# Editing a minibinder against a germin-like protein

The target, a eukaryotic germin-like protein: MAMIQLGPCAMLPPHYHPRGSNYVVAIKGNTTTYMIQENGAPLVTELLTPGKMTIFPRASLHAMQNTGCGESQLVSALSSTDTGTHNFLNGLFQMPEVVVNAAFGSPEGGAMQWAGVVPAVGYGAMKGDAQCLARCESMNRDGKQ

The starting minibinder, 63 residues long: SLAYILSQNGIKNKKEAIEVLKQLKRYYKEEEGDLGTARALQVIIDVFKEFPDDVEFQLYFNI

Folding the sequences together gives this model.
Amino acid sequence: MAMIQLGPCAMLPPHYHPRGSNYVVAIKGNTTTYMIQENGAPLVTELLTPGKMTIFPRASLHAMQNTGCGESQLVSALSSTDTGTHNFLNGLFQMPEVVVNAAFGSPEGGAMQWAGVVPAVGYGAMKGDAQCLARCESMNRDGKQ
Amino acid sequence: SLAYILSQNGIKNKKEAIEVLKQLKRYYKEEEGDLGTARALQVIIDVFKEFPDDVEFQLYFNI
């Protein structure tokens, strides 16, 4: 069991768990979840308010973001004690440069320039999308404390 | 599917949500032999017990 606490707009980036499913219940705030089971499956988007839960099936690519300007809190229960975690971008950019560039359809290069801006594994939550950040910054200025 | 059947029960309150989760836990433990999932569902049941009785509950299943 893990507790997830996200500041305004904070995001857990796209990742998956190789060896287990993840059962998540929202405790506080508004958190939007995104899940794709495999190539060809639809994107599932859900807004979790307190008392709502979702399931991330084993090996599904998923992410979540606090889409509010306050704190959000969730509880994560995993179907195994050793589920593993694979952050998608960190895994991708561990491949050899020639492989990554070719996979982007540009074997002559350029794709690896983005590897340097991906936060290291263990960094924690990301800042989130630009529209959320701008909205929360605007509300903060207008709210006058 | 089991998720579809559970979503059709019109879950409105804490007692109903907990009862549905207990049935789902029993299914995974007894029919599937998936003790890991059954334990995870018990964690979620225990969390739901801490909510106020007037909170609206909904179970999403991504299936």
């Amino acid at each position: 069991m893990a507790m997830i606490q996200l500041g305004p707009c904070a995001m857990l980036p796209p990742h998956y768990h190789p060896r287990g499913s993840n059962y998540v219940v929202a405790i506080k705030g508004n958190t939007t979840t995104y899940m794709i089971q495999e190539n060809g499956a639809p994107l599932v988007t859900e807004l979790l308010t307190p008392g709502k839960m979702t399931i991330f099936p084993r090996a599904s690519l998923h992410a979540m973001q606090n889409t509010g300007c306050g704190e959000s809190q969730l509880v994560s229960a995993l179907s195994s004690t050793d589920t593993g975690t694979h952050n998608f971008l960190n895994g991708l950019f561990q491949m050899p440069e020639v492989v990554v560039n070719a996979a982007f359809g540009s074997p002559e290069g350029g794709a690896m320039q983005w590897a340097g801006v991906v936060p290291a594994v263990g960094y924690g939550a990301m800042k989130g999308d630009a529209q959320c950040l701008a909205r929360c910054e605007s509300m903060n200025r207008d709210g006058k404390q | 599917s089991l998720a579809y059947i559970l979503s059709q029960n019109g879950i409105k309150n804490k007692k109903e949500a907990i009862e549905v989760l207990k049935q789902l836990k029993r299914y995974y433990k007894e029919e599937e032999g998936d003790l890991g999932t059954a334990r995870a569902l018990q964690v979620i049941i225990d969390v739901f017990k801490e909510f106020p009785d007037d909170v609206e509950f909904q179970l999403y299943f991504n299936i």

The site lay mostly on the target's β-strands. It combined aromatic Tyr23 and nonpolar Val25, Met53, Ile55 and Ala77 with charged Glu46 and Lys52. All structures and outcomes here are computed predictions, unverified by measurement.

Each mutant was built from the template, meaning the best design so far.

## A40H

Our calculations indicated that A40H disfavored complex formation. It put a larger, polar ring on the binder's third helix, but neither version could be placed reliably on the target, so no contacts explained the loss.

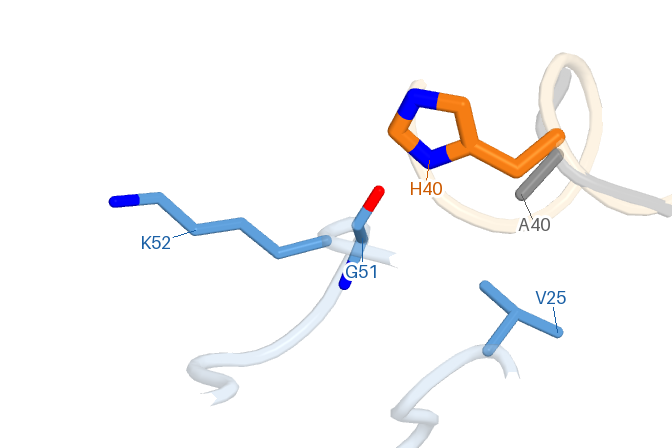
A40H, with the old binder laid onto the new pose: old side chain gray, new one orange, and target Val25, Gly51 and Lys52 blue. Dashes in these pictures mark polar contacts in a single prediction; the text follows the consensus of the predictions, so the two can differ.

## L41W

The L41W mutant, also built from the starting design, was predicted to be the weaker binder. Trading leucine for a bulky indole in helix 3 left the binding position unresolved, and the cause unknown.

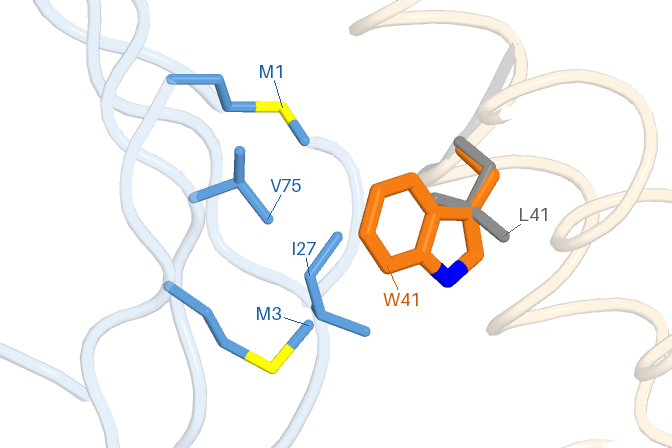
L41W with target Met1, Met3, Ile27 and Val75, the old binder laid onto the new pose.

## F51I

With F51I, predicted affinity fell. A branched side chain replaced an aromatic one in the loop after helix 3, again with no dependable complex to interpret. The starting design remained the template.

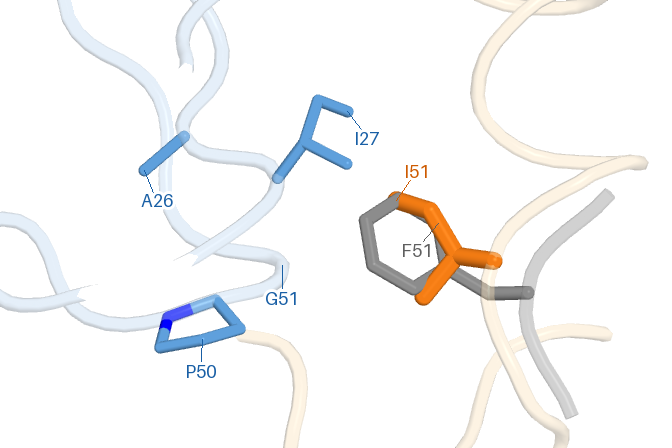
F51I with target Ala26, Ile27, Pro50 and Gly51.

## T37S

T37S likely favored complex formation, and by a wide margin. The previously unplaced binder now had a well-defined position, with Ser37 in helix 3 resting against target Tyr23 and hydrogen bonding to it. Serine keeps threonine's hydroxyl but lacks its methyl, which may have obstructed that approach. This mutant became the template.

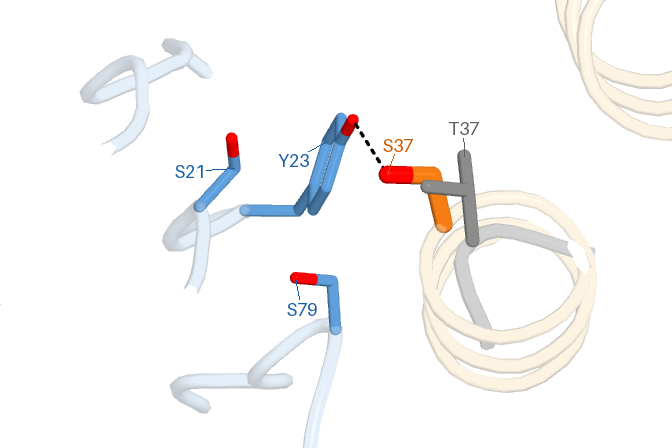
T37S with target Ser21, Tyr23 and Ser79.

## Q58L

Calculations indicated that Q58L strongly disfavored the complex. In the binder's C-terminal loop, Gln58 had lain against target Lys52 and formed backbone-to-backbone hydrogen bonds with target Gly51 and Met53. With leucine, the binder's placement became uncertain. Leucine offers the same backbone groups, so the polar side chain may have helped support this pairing.

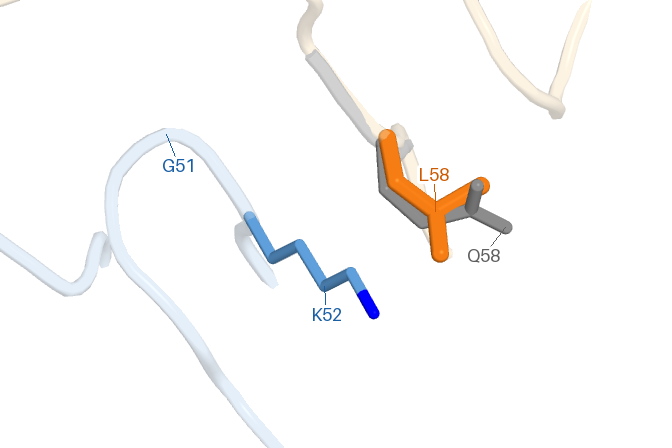
Q58L with target Gly51 and Lys52.

## L24N

The L24N mutant was modelled as a much weaker binder. Leu24, in helix 2, had only grazed target Ile55. Asparagine made no lasting contact, and binder Ile63 also lost its hold on Ile55. Perhaps leucine supported the binder's own hydrophobic packing, which a small amide could not.

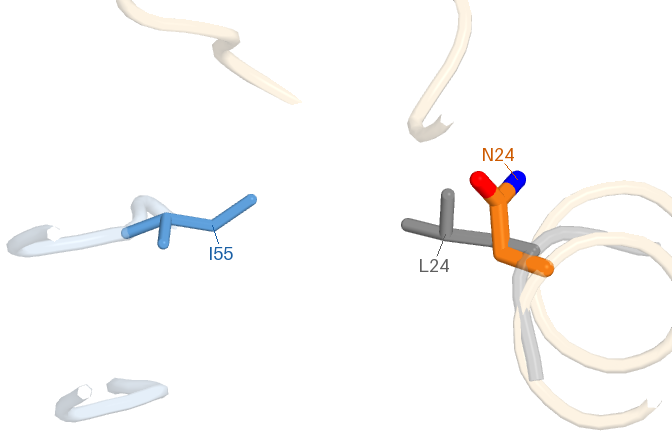
L24N with target Ile55.

## A40Y

With A40Y, computed affinity fell sharply. Binder Ala40 had nestled against target Tyr23 and Ala77, whereas the mutant found no convincing fit. Tyrosine was probably too large for the space, a reading consistent with the earlier histidine result.

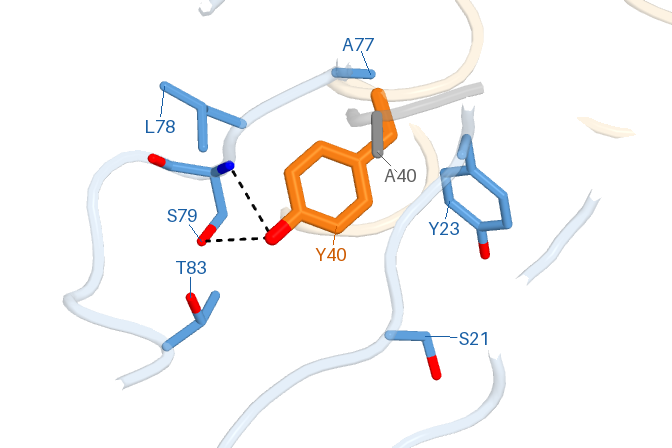
A40Y with target Ser21, Tyr23, Ala77 and Ser79.

## N62G

N62G likely left complex formation about unchanged. Asn62, near the binder's end, had leaned on target Val44, while glycine only brushed target Met35, Gln37 and Val44. Gains elsewhere, including binder Tyr28 meeting target Tyr23, may have balanced the losses. The template kept asparagine.

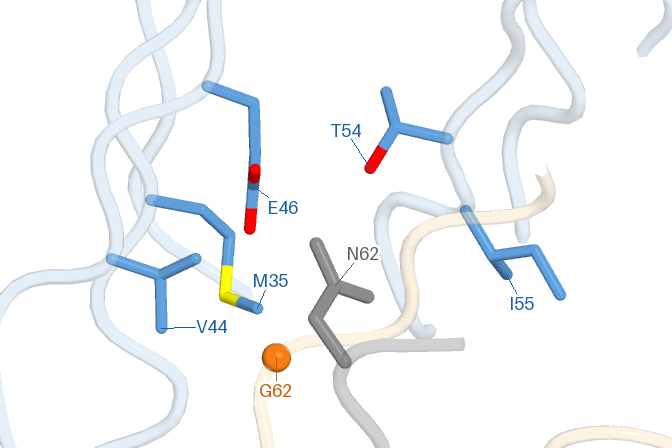
N62G with target Met35, Val44 and Glu46.

## N9T

Our calculations indicated that N9T was roughly neutral. Neither polar side chain engaged the target consistently from this early binder loop, which may explain the indifference. The edit was not carried forward.

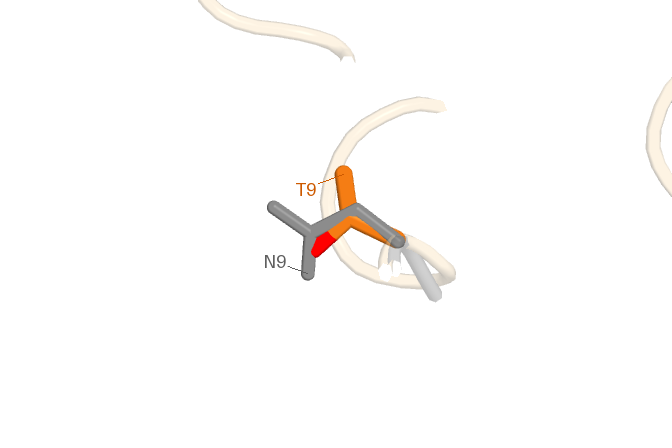
N9T, with no target residue close enough to draw.

## I44R

The I44R mutant was predicted to bind far more weakly. Ile44, in helix 3, had sat against target Tyr23 and Val25, and arginine left the binder without a reliable position. A long, charged side chain probably suited this largely nonpolar patch poorly.

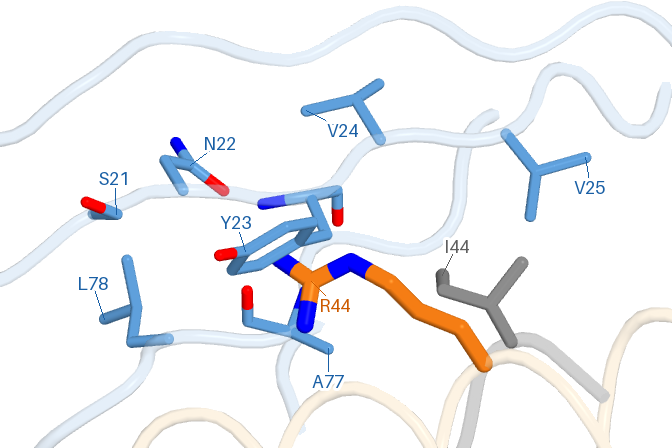
I44R laid onto the earlier design's pose, with target Tyr23, Val25 and Ala77.

## I44F

With I44F, expected affinity dropped steeply. Phenylalanine kept target Tyr23 and Val25 and added Val24 and Met53. However, amid other shifts, binder Leu41 lost target Tyr23 and binder Phe48 lost target Val25. The ring may have displaced its neighbors, suggesting that this position needed isoleucine's size as well as its hydrophobicity.

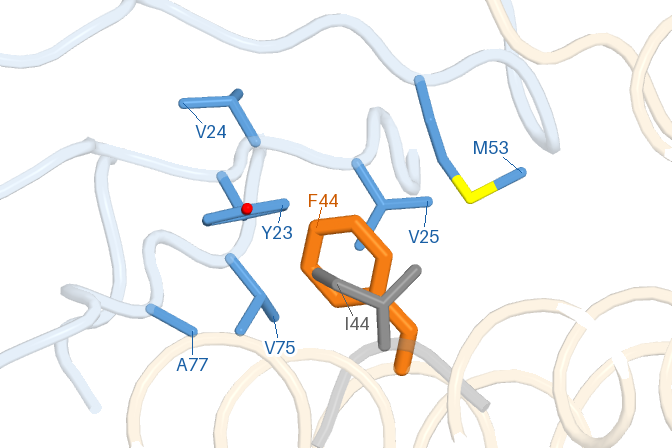
I44F with target Tyr23, Val24, Val25 and Met53.

## L59W

L59W likely disfavored complex formation heavily. Leu59, in the binder's C-terminal loop, had pressed against target Met53, but no trustworthy arrangement emerged with tryptophan. Its rigid indole may have crowded the adjacent backbone pairing.

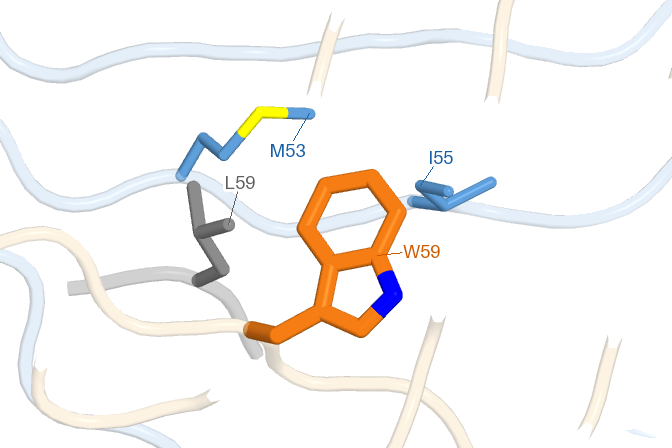
L59W with target Met53 and Ile55.

## Y60K

By our calculations, Y60K was about neutral. Binder Tyr60 had touched target Glu46, Leu48, Lys52, Met53 and Thr54, pairing its backbone with that of Met53. Lysine kept only the packing against Glu46 and made a backbone hydrogen bond to Thr54, while contacts elsewhere reshuffled. Attraction to the acidic Glu46 may have offset the lost ring. The template was unchanged.

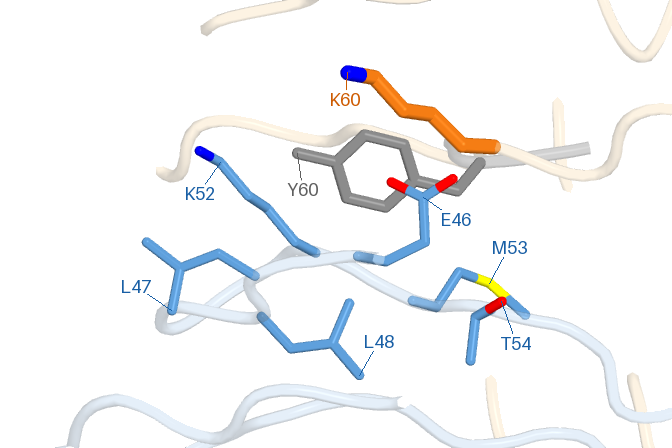
Y60K with target Glu46, Leu48, Lys52, Met53 and Thr54.

## Y60F

The Y60F mutant was predicted to be the stronger binder. Phenylalanine preserved tyrosine's packing and its backbone bond with target Met53, so the contacts did not explain the gain. Removing the hydroxyl may have made the ring easier to bury. Y60F joined T37S in the template.

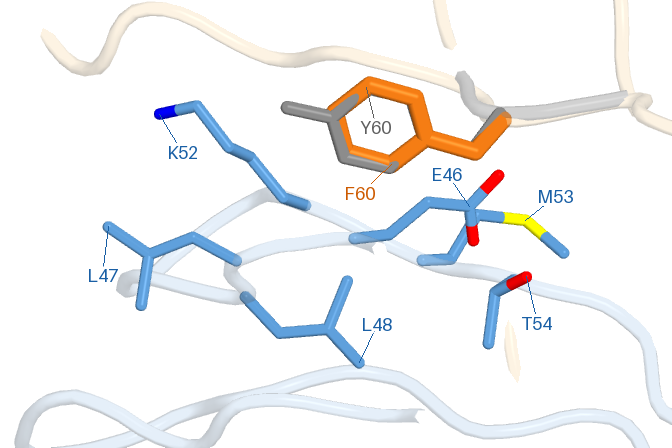
Y60F with target Glu46, Leu48, Lys52, Met53 and Thr54.

## F57I

With F57I, modelled affinity fell far below the template's. The binder's loop residue Phe57 had covered target Gly51, and with isoleucine the complex lost definition. Glycine leaves its backbone exposed, and a flat ring plausibly lay there better than a branched chain.

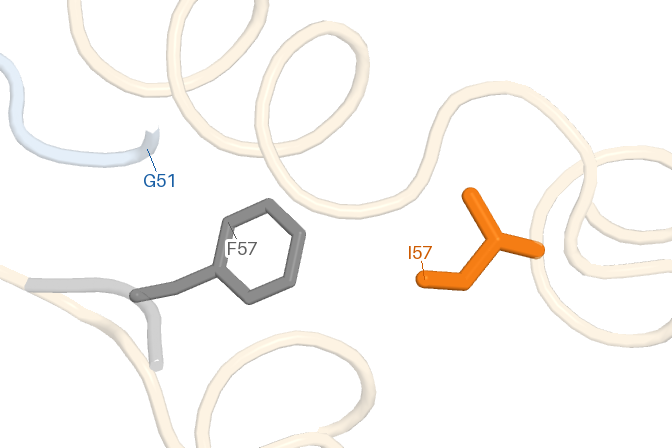
F57I laid onto the earlier design's pose, with target Gly51.

## F48I

F48I likely favored complex formation. Phe48, in helix 3, had contacted target Val25, Gly51 and Met53, while isoleucine merely skimmed Val25. Binder Tyr28, Ile44 and Phe57 gained packing against target Tyr23, Ala77 and Met53, respectively, though binder Val47, Phe51 and Phe60 lost some. The smaller side chain may have let its neighbors settle more comfortably. The edit was kept.

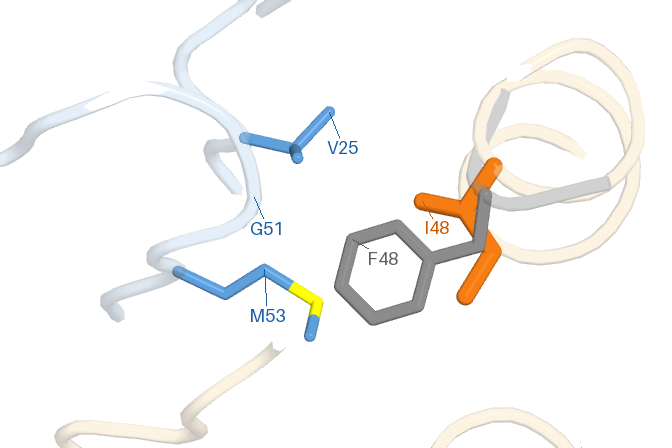
F48I with target Val25, Gly51 and Met53.

## T37S, F48I and Y60F together

The best design carried these three edits and was predicted to bind far better than the start.

Its sequence: SLAYILSQNGIKNKKEAIEVLKQLKRYYKEEEGDLGSARALQVIIDVIKEFPDDVEFQLFFNI

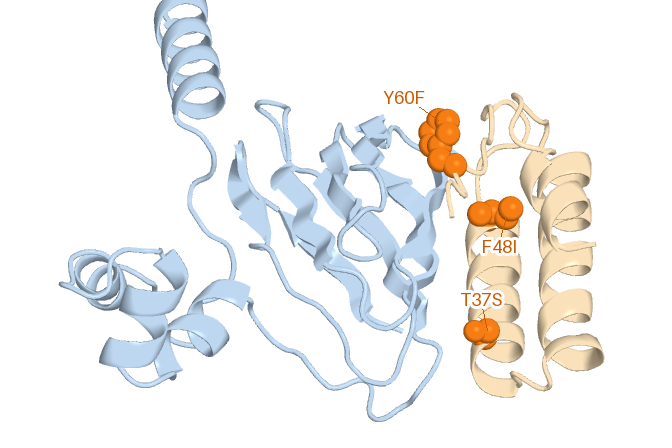
The final complex, with the target pale blue, the binder pale orange, and the side chains changed by T37S, F48I and Y60F as orange spheres.

## What this target wants from a binder

The predictions favored a closely fitted third helix over target Tyr23, Val25 and Ala77. On the binder, that meant serine at 37 to hydrogen bond with Tyr23, a small alanine at 40, and aliphatic side chains at 41, 44 and 48. Rings fared worse at 40, 41, 44 and 48, as did a positive charge at 44.

They also favored a C-terminal loop that paired its backbone with target Gly51 and Met53. There the binder did best with an aromatic Phe57, a polar Gln58, a medium-sized Leu59 and phenylalanine at 60. Binder positions 9 and 62 tolerated the edits tried.

The predictions argued against making binder Leu24 polar, swapping Phe51 or Phe57 for isoleucine, making Gln58 nonpolar, or enlarging Leu59. Fit appeared to matter more than reach: at both 44 and 48, phenylalanine touched more of the target, yet isoleucine gave the better predicted binder.